User: What surface does this antibody Fv cover on its target, an ArsR family transcriptional regulator from Thermococcus?

The target sequence: MKSIRVMKALEDGPKTIEEIAETTKLPKMEVRRYLLRFLEQGKIESYQKDGKLFWKIREKDEAEEEFKYI

The starting heavy and light chains: VH: EVQLVQSGAEVKKPGESLRISCKGSGYTFKYSWIEWVRQMPGKGLEWMGDILPGRSKITYSPSFQGHVTISADKSISTAYLQWSSLKASDTAMYYCARLYLSSRRQDSYWGQGTLVTVSS VL: DIVMTQTPLSLPVTPGEPASISCKSSQSLLSSLNGKNYLTWYLQKPGQSPQLLIYWASKRASGVPDRFSGSGSGTDFTLKISRVEAEDVGVYYCQNNLDSPYTFGQGTKLEIK

Predicted starting complex, target first:
Amino acid sequence: MKSIRVMKALEDGPKTIEEIAETTKLPKMEVRRYLLRFLEQGKIESYQKDGKLFWKIREKDEAEEEFKYI
Amino acid sequence: EVQLVQSGAEVKKPGESLRISCKGSGYTFKYSWIEWVRQMPGKGLEWMGDILPGRSKITYSPSFQGHVTISADKSISTAYLQWSSLKASDTAMYYCARLYLSSRRQDSYWGQGTLVTVSS
Amino acid sequence: DIVMTQTPLSLPVTPGEPASISCKSSQSLLSSLNGKNYLTWYLQKPGQSPQLLIYWASKRASGVPDRFSGSGSGTDFTLKISRVEAEDVGVYYCQNNLDSPYTFGQGTKLEIK
């Protein structure tokens, strides 16, 4: 599933939407829709670094989410 | 209980190599930027650079690029700061630190520091 | 590089009196993405690692007493202590957290007279 590809792109650490799109080979607008869905579900969070928005797997569930994706 | 625990003090001579360490615990090490900060004796704080261990993504301050190497081993949750040839001017306290600011969390943690003394 | 300039560099204060520290950046620290100022304040007490006091220019970190307040936007920022206590001695640093390198100000040494 395309949504699984987006989540797997975050397994090695936070990425910008451009980096996720490059890794998954998906259009940026499509990646954005998956990210907003995951954010609403509480699976990911965002923060700013160096003027860019980074997306990451949510910290409180990091051990469980690592297990889930391995 | 997040902790950053650094390796012990070092006394070295000019020209010697050195690697100091910062071990992170209580969080997912590979997902968090770890930064290094220098403080020369009696002086202020200087940002040296940072690393995102899971992606091996490294940023250096221009003042330190080419003078130090930042690295990490995520299998043991440890970041490193390394010199190939120390100078007397490298005498300083070195801190590792983590600052994370998001809409949900605001985390700040500092290691205890590693004193490096370089003298002939 | 964003240059951070603190004034004063030395700040002797009588206990119970207010203190004010200025921090000016050479470029705006206001994020165009979320409208927050990426300016942090740290205190380094004698013999200790730095500790976070203020983030996003005005938000107190967990456990920081309410006598500490931060204000300002863009290039001009201020840290205020409404009533200085003996435990407040140390060196105060502002830091740019908007763009790397994440430069610090020179530090302001607060001392009790």
């Amino acid at each position: 599933m395309k949504s699984i590809r987006v989540m797997k792109a975050l397994e090695d650490g936070p990425k910008t939407i451009e980096e996720i799109a490059e890794t998954t080979k998906l259009p940026k607008m499509e990646v954005r829709r998956y990210l907003l869905r995951f954010l609403e579900q509480g699976k990911i969070e965002s923060y700013q670094k160096d003027g860019k928005l980074f997306w990451k797997i949510r910290e409180k569930d990091e051990a469980e989410e690592e297990f889930k994706y391995i | 209980e997040v902790q950053l625990v650094q390796s012990g003090a070092e006394v070295k001579k000019p020209g010697e190599s050195l690697r100091i360490s910062c071990k992170g615990s209580g969080y997912t090490f590979k997902y968090s930027w770890i930064e290094w900060v220098r403080q020369m004796p009696g002086k202020g704080l200087e940002w040296m650079g940072d690393i995102l261990p899971g992606r091996s993504k490294i940023t250096y301050s221009p003042s330190f690029q080419g003078h130090v190497t930042i690295s990490a081993d995520k299998s043991i949750s440890t970041a490193y700061l390394q010199w190939s040839s120390l100078k007397a001017s490298d005498t300083a306290m070195y801190y590792c630190a983590r600052l994370y600011l998001s809409s949900r969390r605001q985390d700040s943690y500092w290691g205890q520091g590693t004193l490096v003394t370089v003298s002939s | 590089d964003i240059v951070m300039t603190q004034t004063p560099l030395s700040l002797p204060v009588t206990p119970g009196e207010p203190a004010s520290i200025s921090c000016k950046s050479s470029q705006s620290l206001l994020s165009s993405l979320n409208g927050k100022n990426y300016l942090t304040w740290y205190l380094q007490k004698p013999g200790q690692s730095p500790q976070l006091l203020i983030y996003w220019a005005s938000k107190r970190a967990s456990g920081v007493p309410d006598r500490f307040s931060g204000s300002g936007s863009g290039t001009d920022f201020t840290l205020k202590i409404s009533r200085v206590e003996a435990e407040d001695v140390g060196v105060y640093y502002c830091q740019n957290n908007l763009d790397s390198p994440y430069t610090f100000g020179q530090g302001t040494k607060l001392e009790i007279k």

Expert: It covers a pair of strands and their connecting turn, from Glu45 to Lys56, plus the stretch from Glu11 to Glu19 and the loop around Glu59. All structures and outcomes here, whether binding rises, falls or holds, are computed rather than measured. Numbering is sequential along each chain, not an antibody scheme.

User: What does the first step, heavy-chain Arg105Tyr with light-chain Ser31Trp, do to binding?

Expert: Decline, as predicted. In CDR-H3, Arg105 lies against target Glu59; tyrosine hydrogen-bonds to that residue's backbone and touches Glu45. In CDR-L1, tryptophan trades serine's hydrogen bond with target Gln48 for packing across the turn and a bond to the Gly51 backbone. Neighboring light-chain Leu33 loses Gln48 and Gly51, suggesting crowding, though either edit could be responsible.

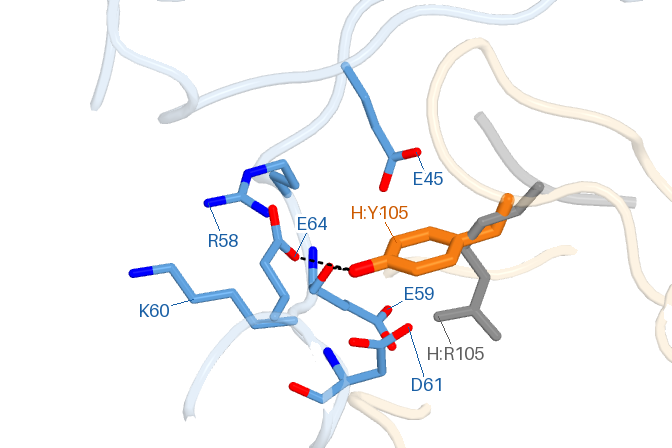
Heavy-chain Arg105Tyr near target Glu45 and Glu59, with the old side chain gray, the new one orange and target residues blue. Dashes in these pictures mark polar contacts in a single prediction; the discussion ignores those that don't recur across predictions.

User: Is the variant with heavy-chain Tyr31Lys and light-chain Leu98Pro a stronger binder?

Expert: No, it is predicted to be far weaker, with no reliable pose. In the parent sequence, Tyr31 in CDR-H1 hydrogen-bonds to the target's Glu11 backbone and rests on Gly13 and Ile57, while Leu98 in CDR-L3 only grazes the turn. Losing the ring or constraining the loop with proline could each hurt.

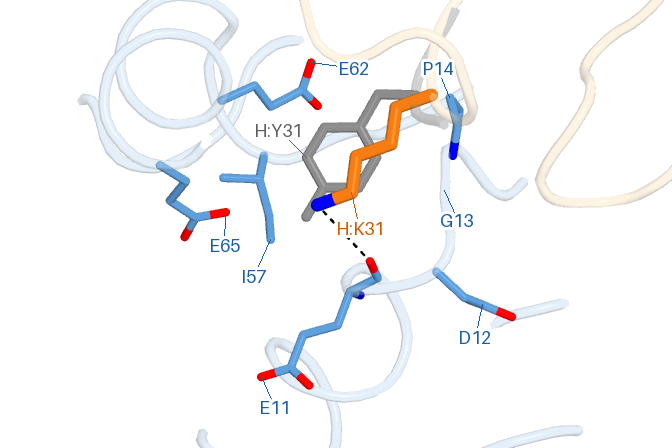
Heavy-chain Tyr31Lys with target Glu11, Gly13 and Ile57.

User: How do heavy-chain Asp50Thr and Ser102Glu look for binding?

Expert: Poor; modelled binding deteriorates. Threonine gives up the CDR-H2 salt bridge to target Lys49, although heavy-chain Glu35 picks one up. In CDR-H3, glutamate replaces serine's hydrogen bond to target Glu45 with packing on Tyr47. An acid beside Glu45 is plausibly unwelcome, but the edits cannot be separated.

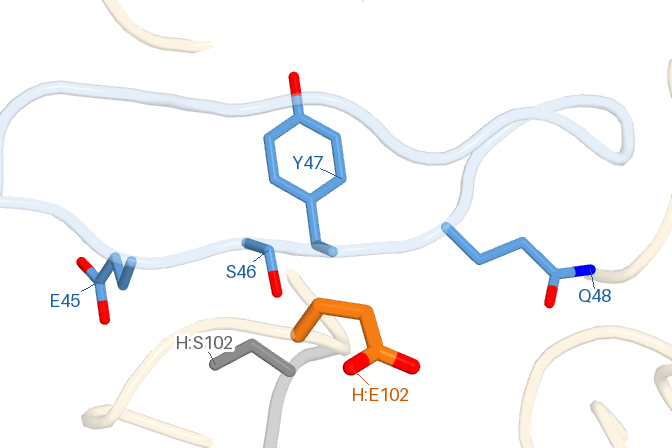
Heavy-chain Ser102Glu with target Glu45 and Tyr47.

User: Does heavy-chain Lys57Arg give better affinity than the parent sequence?

Expert: No, poorer predicted affinity. This CDR-H2 lysine hardly reaches target Glu19. Arginine forms a salt bridge there but also approaches target Lys52, and that repulsion may outweigh the gain. Heavy-chain Arg104 also loses its bridge to target Glu45.

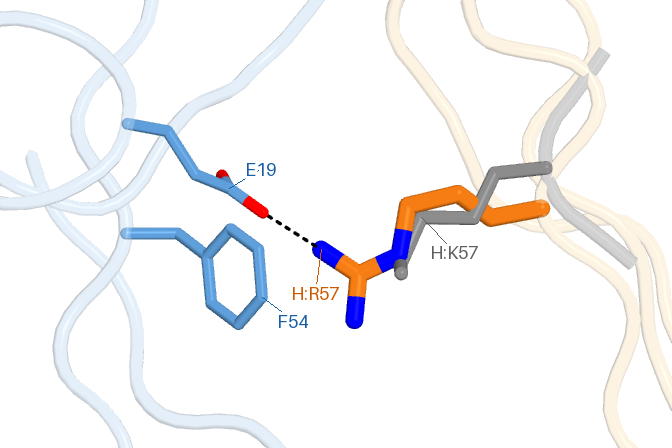
Heavy-chain Lys57Arg with target Glu19 and Phe54.

User: Which binds more strongly, heavy-chain Arg104Tyr or the parent sequence?

Expert: Neither; they look equivalent in the predictions, so the parent stays. Arg104 in CDR-H3 pairs with target Glu45 but sits against the like-charged Arg58. Tyrosine packs on both, so losing attraction and repulsion together may roughly cancel. That salt bridge alone seems dispensable.

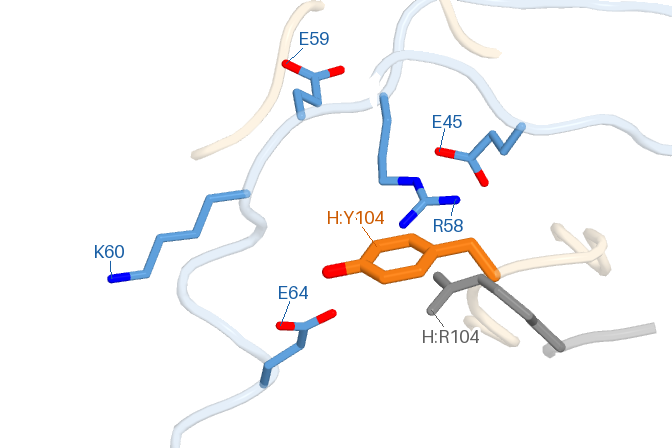
Heavy-chain Arg104Tyr with target Glu45 and Arg58.

User: Will the target be bound less tightly after heavy-chain Tyr31Lys and Leu101Gly?

Expert: Yes, less tightly, by prediction. Lysine only skims the patch around target Glu11 and Gly13 that tyrosine holds. Glycine swaps a faint contact with target Tyr47 for a backbone hydrogen bond to Lys56, while heavy-chain Tyr100 lets go of Lys56 and loses its bond to Glu45. Both Tyr31Lys variants suffer, hinting that the ring matters, but neither isolates it.

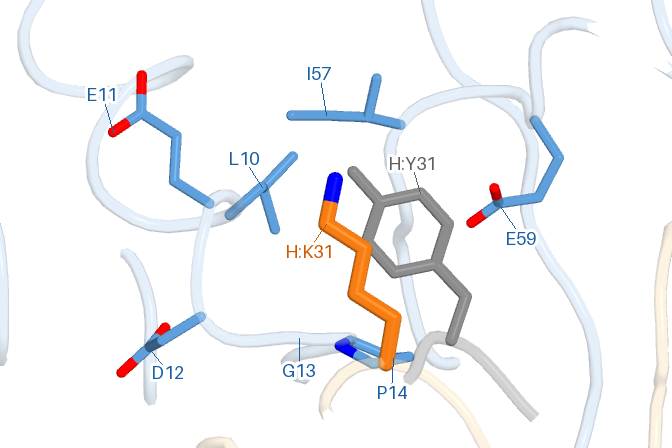
Heavy-chain Tyr31Lys with target Glu11, Gly13, Pro14 and Glu59.

User: Describe the effect of light-chain Leu33Arg.

Expert: Decline, in the model. Leucine in CDR-L1 nestles against target Gln48, Gly51 and Lys52. Arginine instead hydrogen-bonds to the Gly51 backbone and touches Leu53. A compact nonpolar side chain probably suits this turn better than a long positive one.

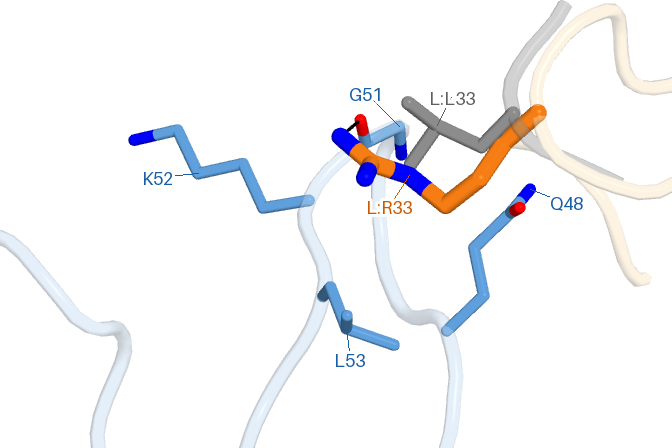
Light-chain Leu33Arg with target Gln48, Gly51, Lys52 and Leu53.

User: Do heavy-chain Thr28Pro and light-chain Tyr102Leu make a stronger binder?

Expert: No, a far weaker one is predicted, and its placement is uncertain. Thr28 in CDR-H1 only brushes target Glu59, whereas Tyr102 in CDR-L3 hydrogen-bonds to target Lys49 and Asp50. Leucine cannot make those side-chain bonds, which makes it the likelier cause, though proline could also distort its loop.

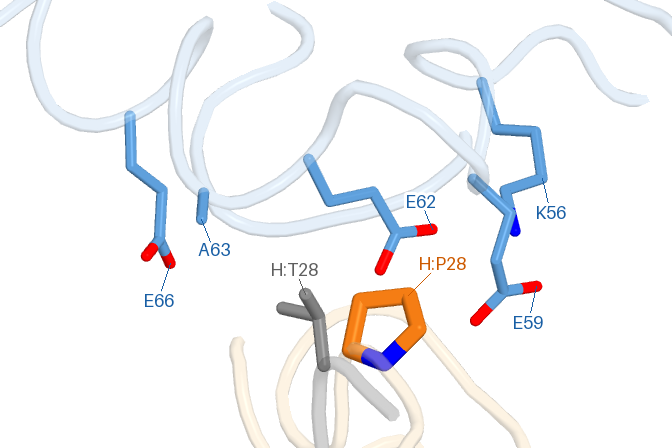
Heavy-chain Thr28Pro, laid onto the parent's pose, near target Glu59 and Glu62.

User: What is the outlook for heavy-chain Arg104Lys with light-chain Leu98Pro?

Expert: Poor; computed binding falls. Lysine loses the bridge to target Glu45 yet stays near Arg58, keeping the repulsion that tyrosine avoids. Proline, like leucine, only grazes the turn, but the pose shifts and light-chain Leu33 slips off target Gly51 and Lys52. Either edit may contribute.

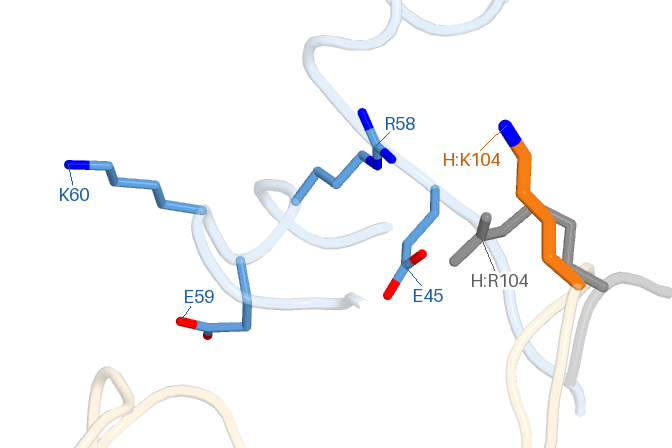
Heavy-chain Arg104Lys with target Glu45 and Arg58.

User: Does heavy-chain Lys57Pro improve affinity over the parent sequence?

Expert: No, predicted affinity is about equal, and the edit is not kept. Proline makes no lasting target contact, but lysine's touch on target Glu19 is marginal, so there is probably little to lose.

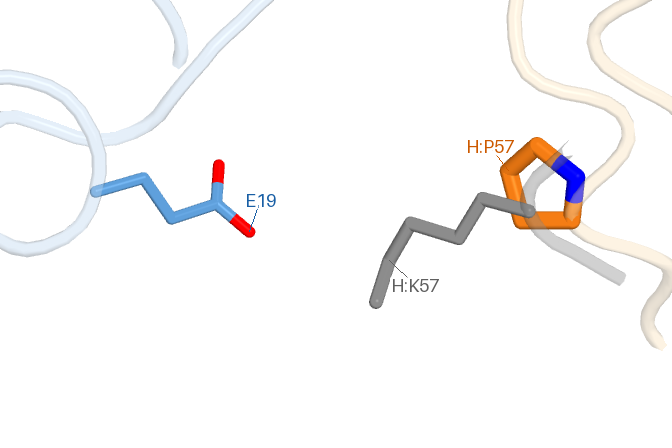
Heavy-chain Lys57Pro with target Glu19.

User: Rank light-chain Tyr38Arg plus Ser100Thr against the parent sequence.

Expert: The parent is predicted to bind far more strongly; the variant finds no dependable pose. Tyr38 in CDR-L1 packs on target Gln48, and Ser100 in CDR-L3 holds target Asp50 through backbone and side-chain hydrogen bonds. Replacing the ring with a charge, or adding a methyl beside those bonds, could disrupt the grip on the turn.

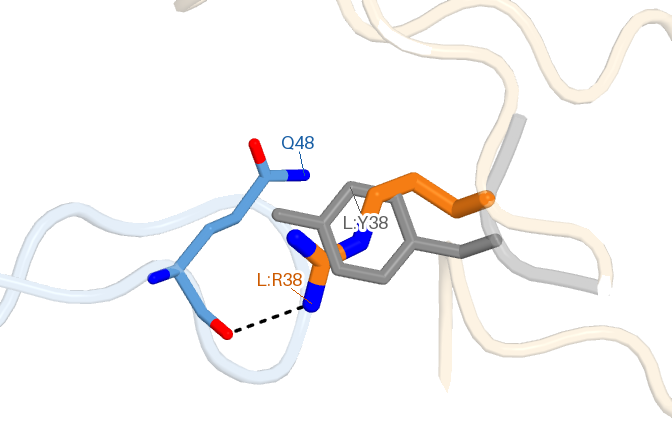
Light-chain Tyr38Arg with target Gln48.

User: Does heavy-chain Arg55His loosen the hold on the target?

Expert: Yes, a looser hold is expected. Histidine in CDR-H2 preserves arginine's packing on target Asp12, Gly13 and Lys15 and its bond to the Pro14 backbone. It loses the salt bridge to Glu19, and a backbone bond to Asp12 gives way to one with Gly13. Arginine's reach and charge seem worth having, even near Lys15.

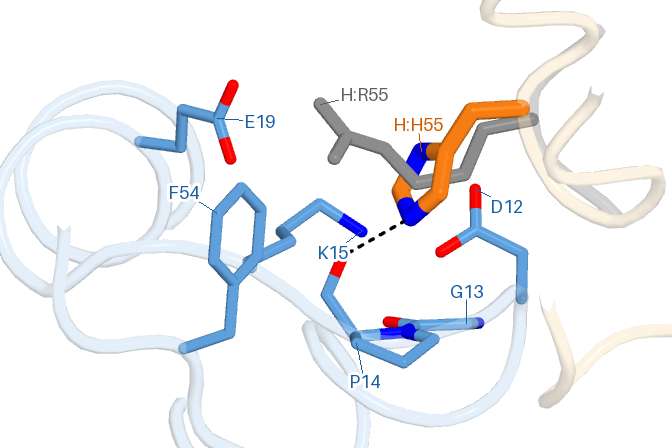
Heavy-chain Arg55His with target Asp12, Gly13, Pro14, Lys15 and Glu19.

User: What follows from light-chain Asp99Met?

Expert: Improvement, as predicted. The CDR-L3 aspartate sits close to target Asp50, acid against acid. Methionine packs on that residue instead, and relief of the repulsion probably explains the gain. This variant becomes the parent sequence.

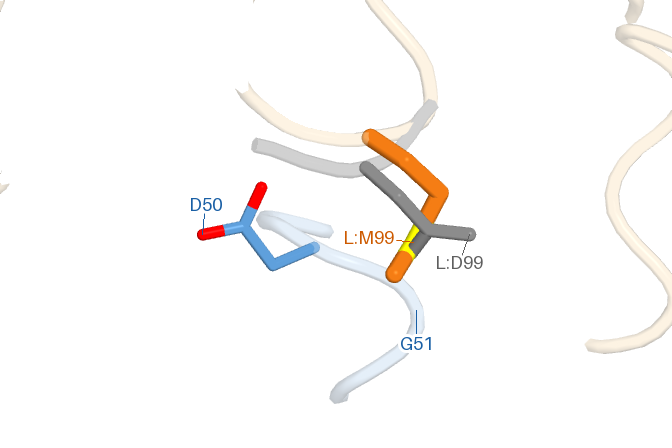
Light-chain Asp99Met with target Asp50 and Gly51.

User: Is the variant with heavy-chain Leu99Glu and Ser108Met a stronger binder?

Expert: Yes, stronger in the predictions, and both edits carry forward. Neither original CDR-H3 residue has a stable target contact. Glutamate now forms a salt bridge with target Lys49, while methionine stays out of contact. The pose shifts: heavy-chain Glu35 also pairs with Lys49, and heavy-chain Tyr100 loses its bond to target Glu45. Surrounding the lysine with acids is the likely benefit, though methionine's share is untested.

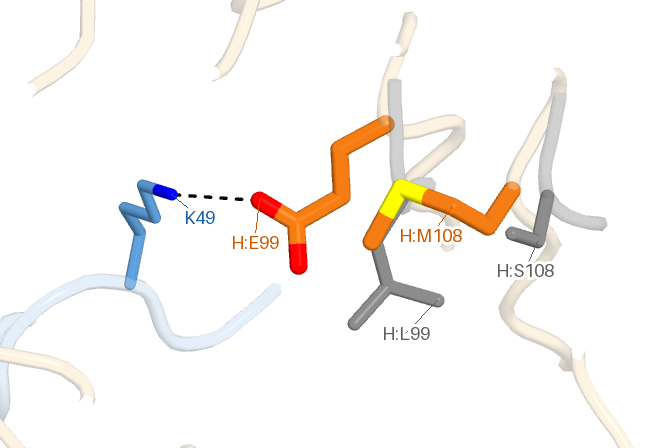
Heavy-chain Leu99Glu and Ser108Met with target Lys49, the old binder laid onto the new pose.

User: How does heavy-chain Lys57Gln look for binding?

Expert: Unremarkable, with predicted binding about unchanged, so the parent stays. In the current pose, lysine bridges to target Glu19 and packs on Phe54, while glutamine merely brushes Glu19. The contacts do not explain why that loss costs so little.

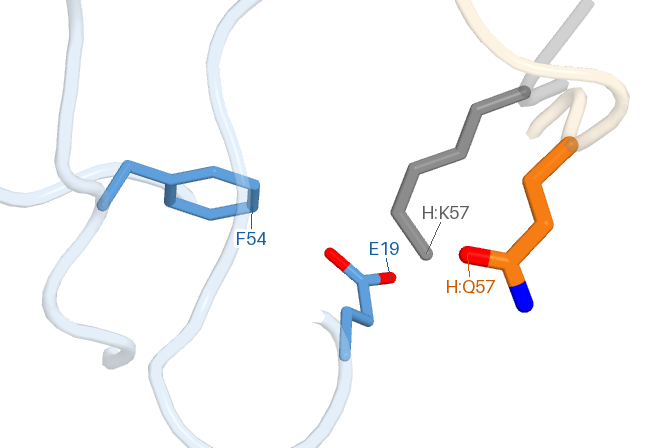
Heavy-chain Lys57Gln with target Glu19 and Phe54.

User: Which design comes out best overall?

Expert: The one carrying light-chain Asp99Met with heavy-chain Leu99Glu and Ser108Met. It is predicted to bind far better than the start, with a confidently modelled interface.

Its sequences: VH: EVQLVQSGAEVKKPGESLRISCKGSGYTFKYSWIEWVRQMPGKGLEWMGDILPGRSKITYSPSFQGHVTISADKSISTAYLQWSSLKASDTAMYYCAREYLSSRRQDMYWGQGTLVTVSS VL: DIVMTQTPLSLPVTPGEPASISCKSSQSLLSSLNGKNYLTWYLQKPGQSPQLLIYWASKRASGVPDRFSGSGSGTDFTLKISRVEAEDVGVYYCQNNLMSPYTFGQGTKLEIK

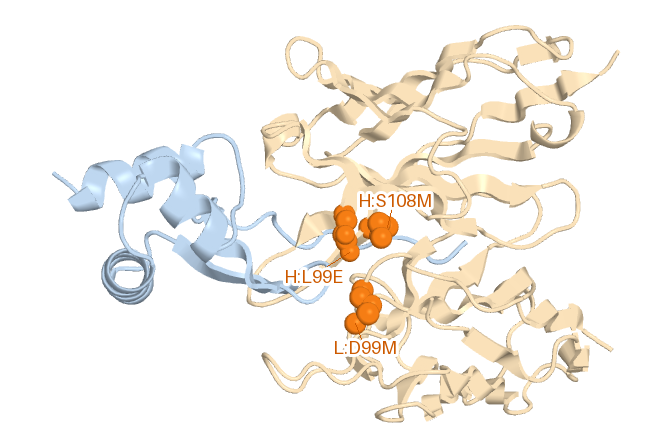
The whole final complex, target pale blue and binder pale orange, with side chains that differ from the start as orange spheres.

User: What does this target want from a binder?

Expert: The predictions favor matching the charges at the target's turn. Target Lys49 takes acids at heavy-chain 35, 50 and 99. Adjacent target Asp50 prefers neutral partners: light-chain Ser100 for hydrogen bonds, Tyr102 alongside, and methionine over aspartate at light-chain 99. Around target Gln48, they favor keeping light-chain Ser31, Leu33 and Tyr38, although only the leucine is tested alone.

Along target Glu11 to Glu19, they favor heavy-chain Arg55 for its reach to Glu19, and probably the ring of heavy-chain Tyr31. In the final pose, heavy-chain Arg98, Arg104 and Arg105 meet the acidic target Asp61 and Glu62. Heavy-chain 104 tolerates tyrosine in the earlier pose, and heavy-chain 57 tolerates proline or glutamine.

They argue against an acid facing target Asp50, arginine at light-chain 33 or heavy-chain 57, and, less certainly, removing the tyrosines that flank the turn. A new salt bridge is no assurance of a gain when it brings a like charge close.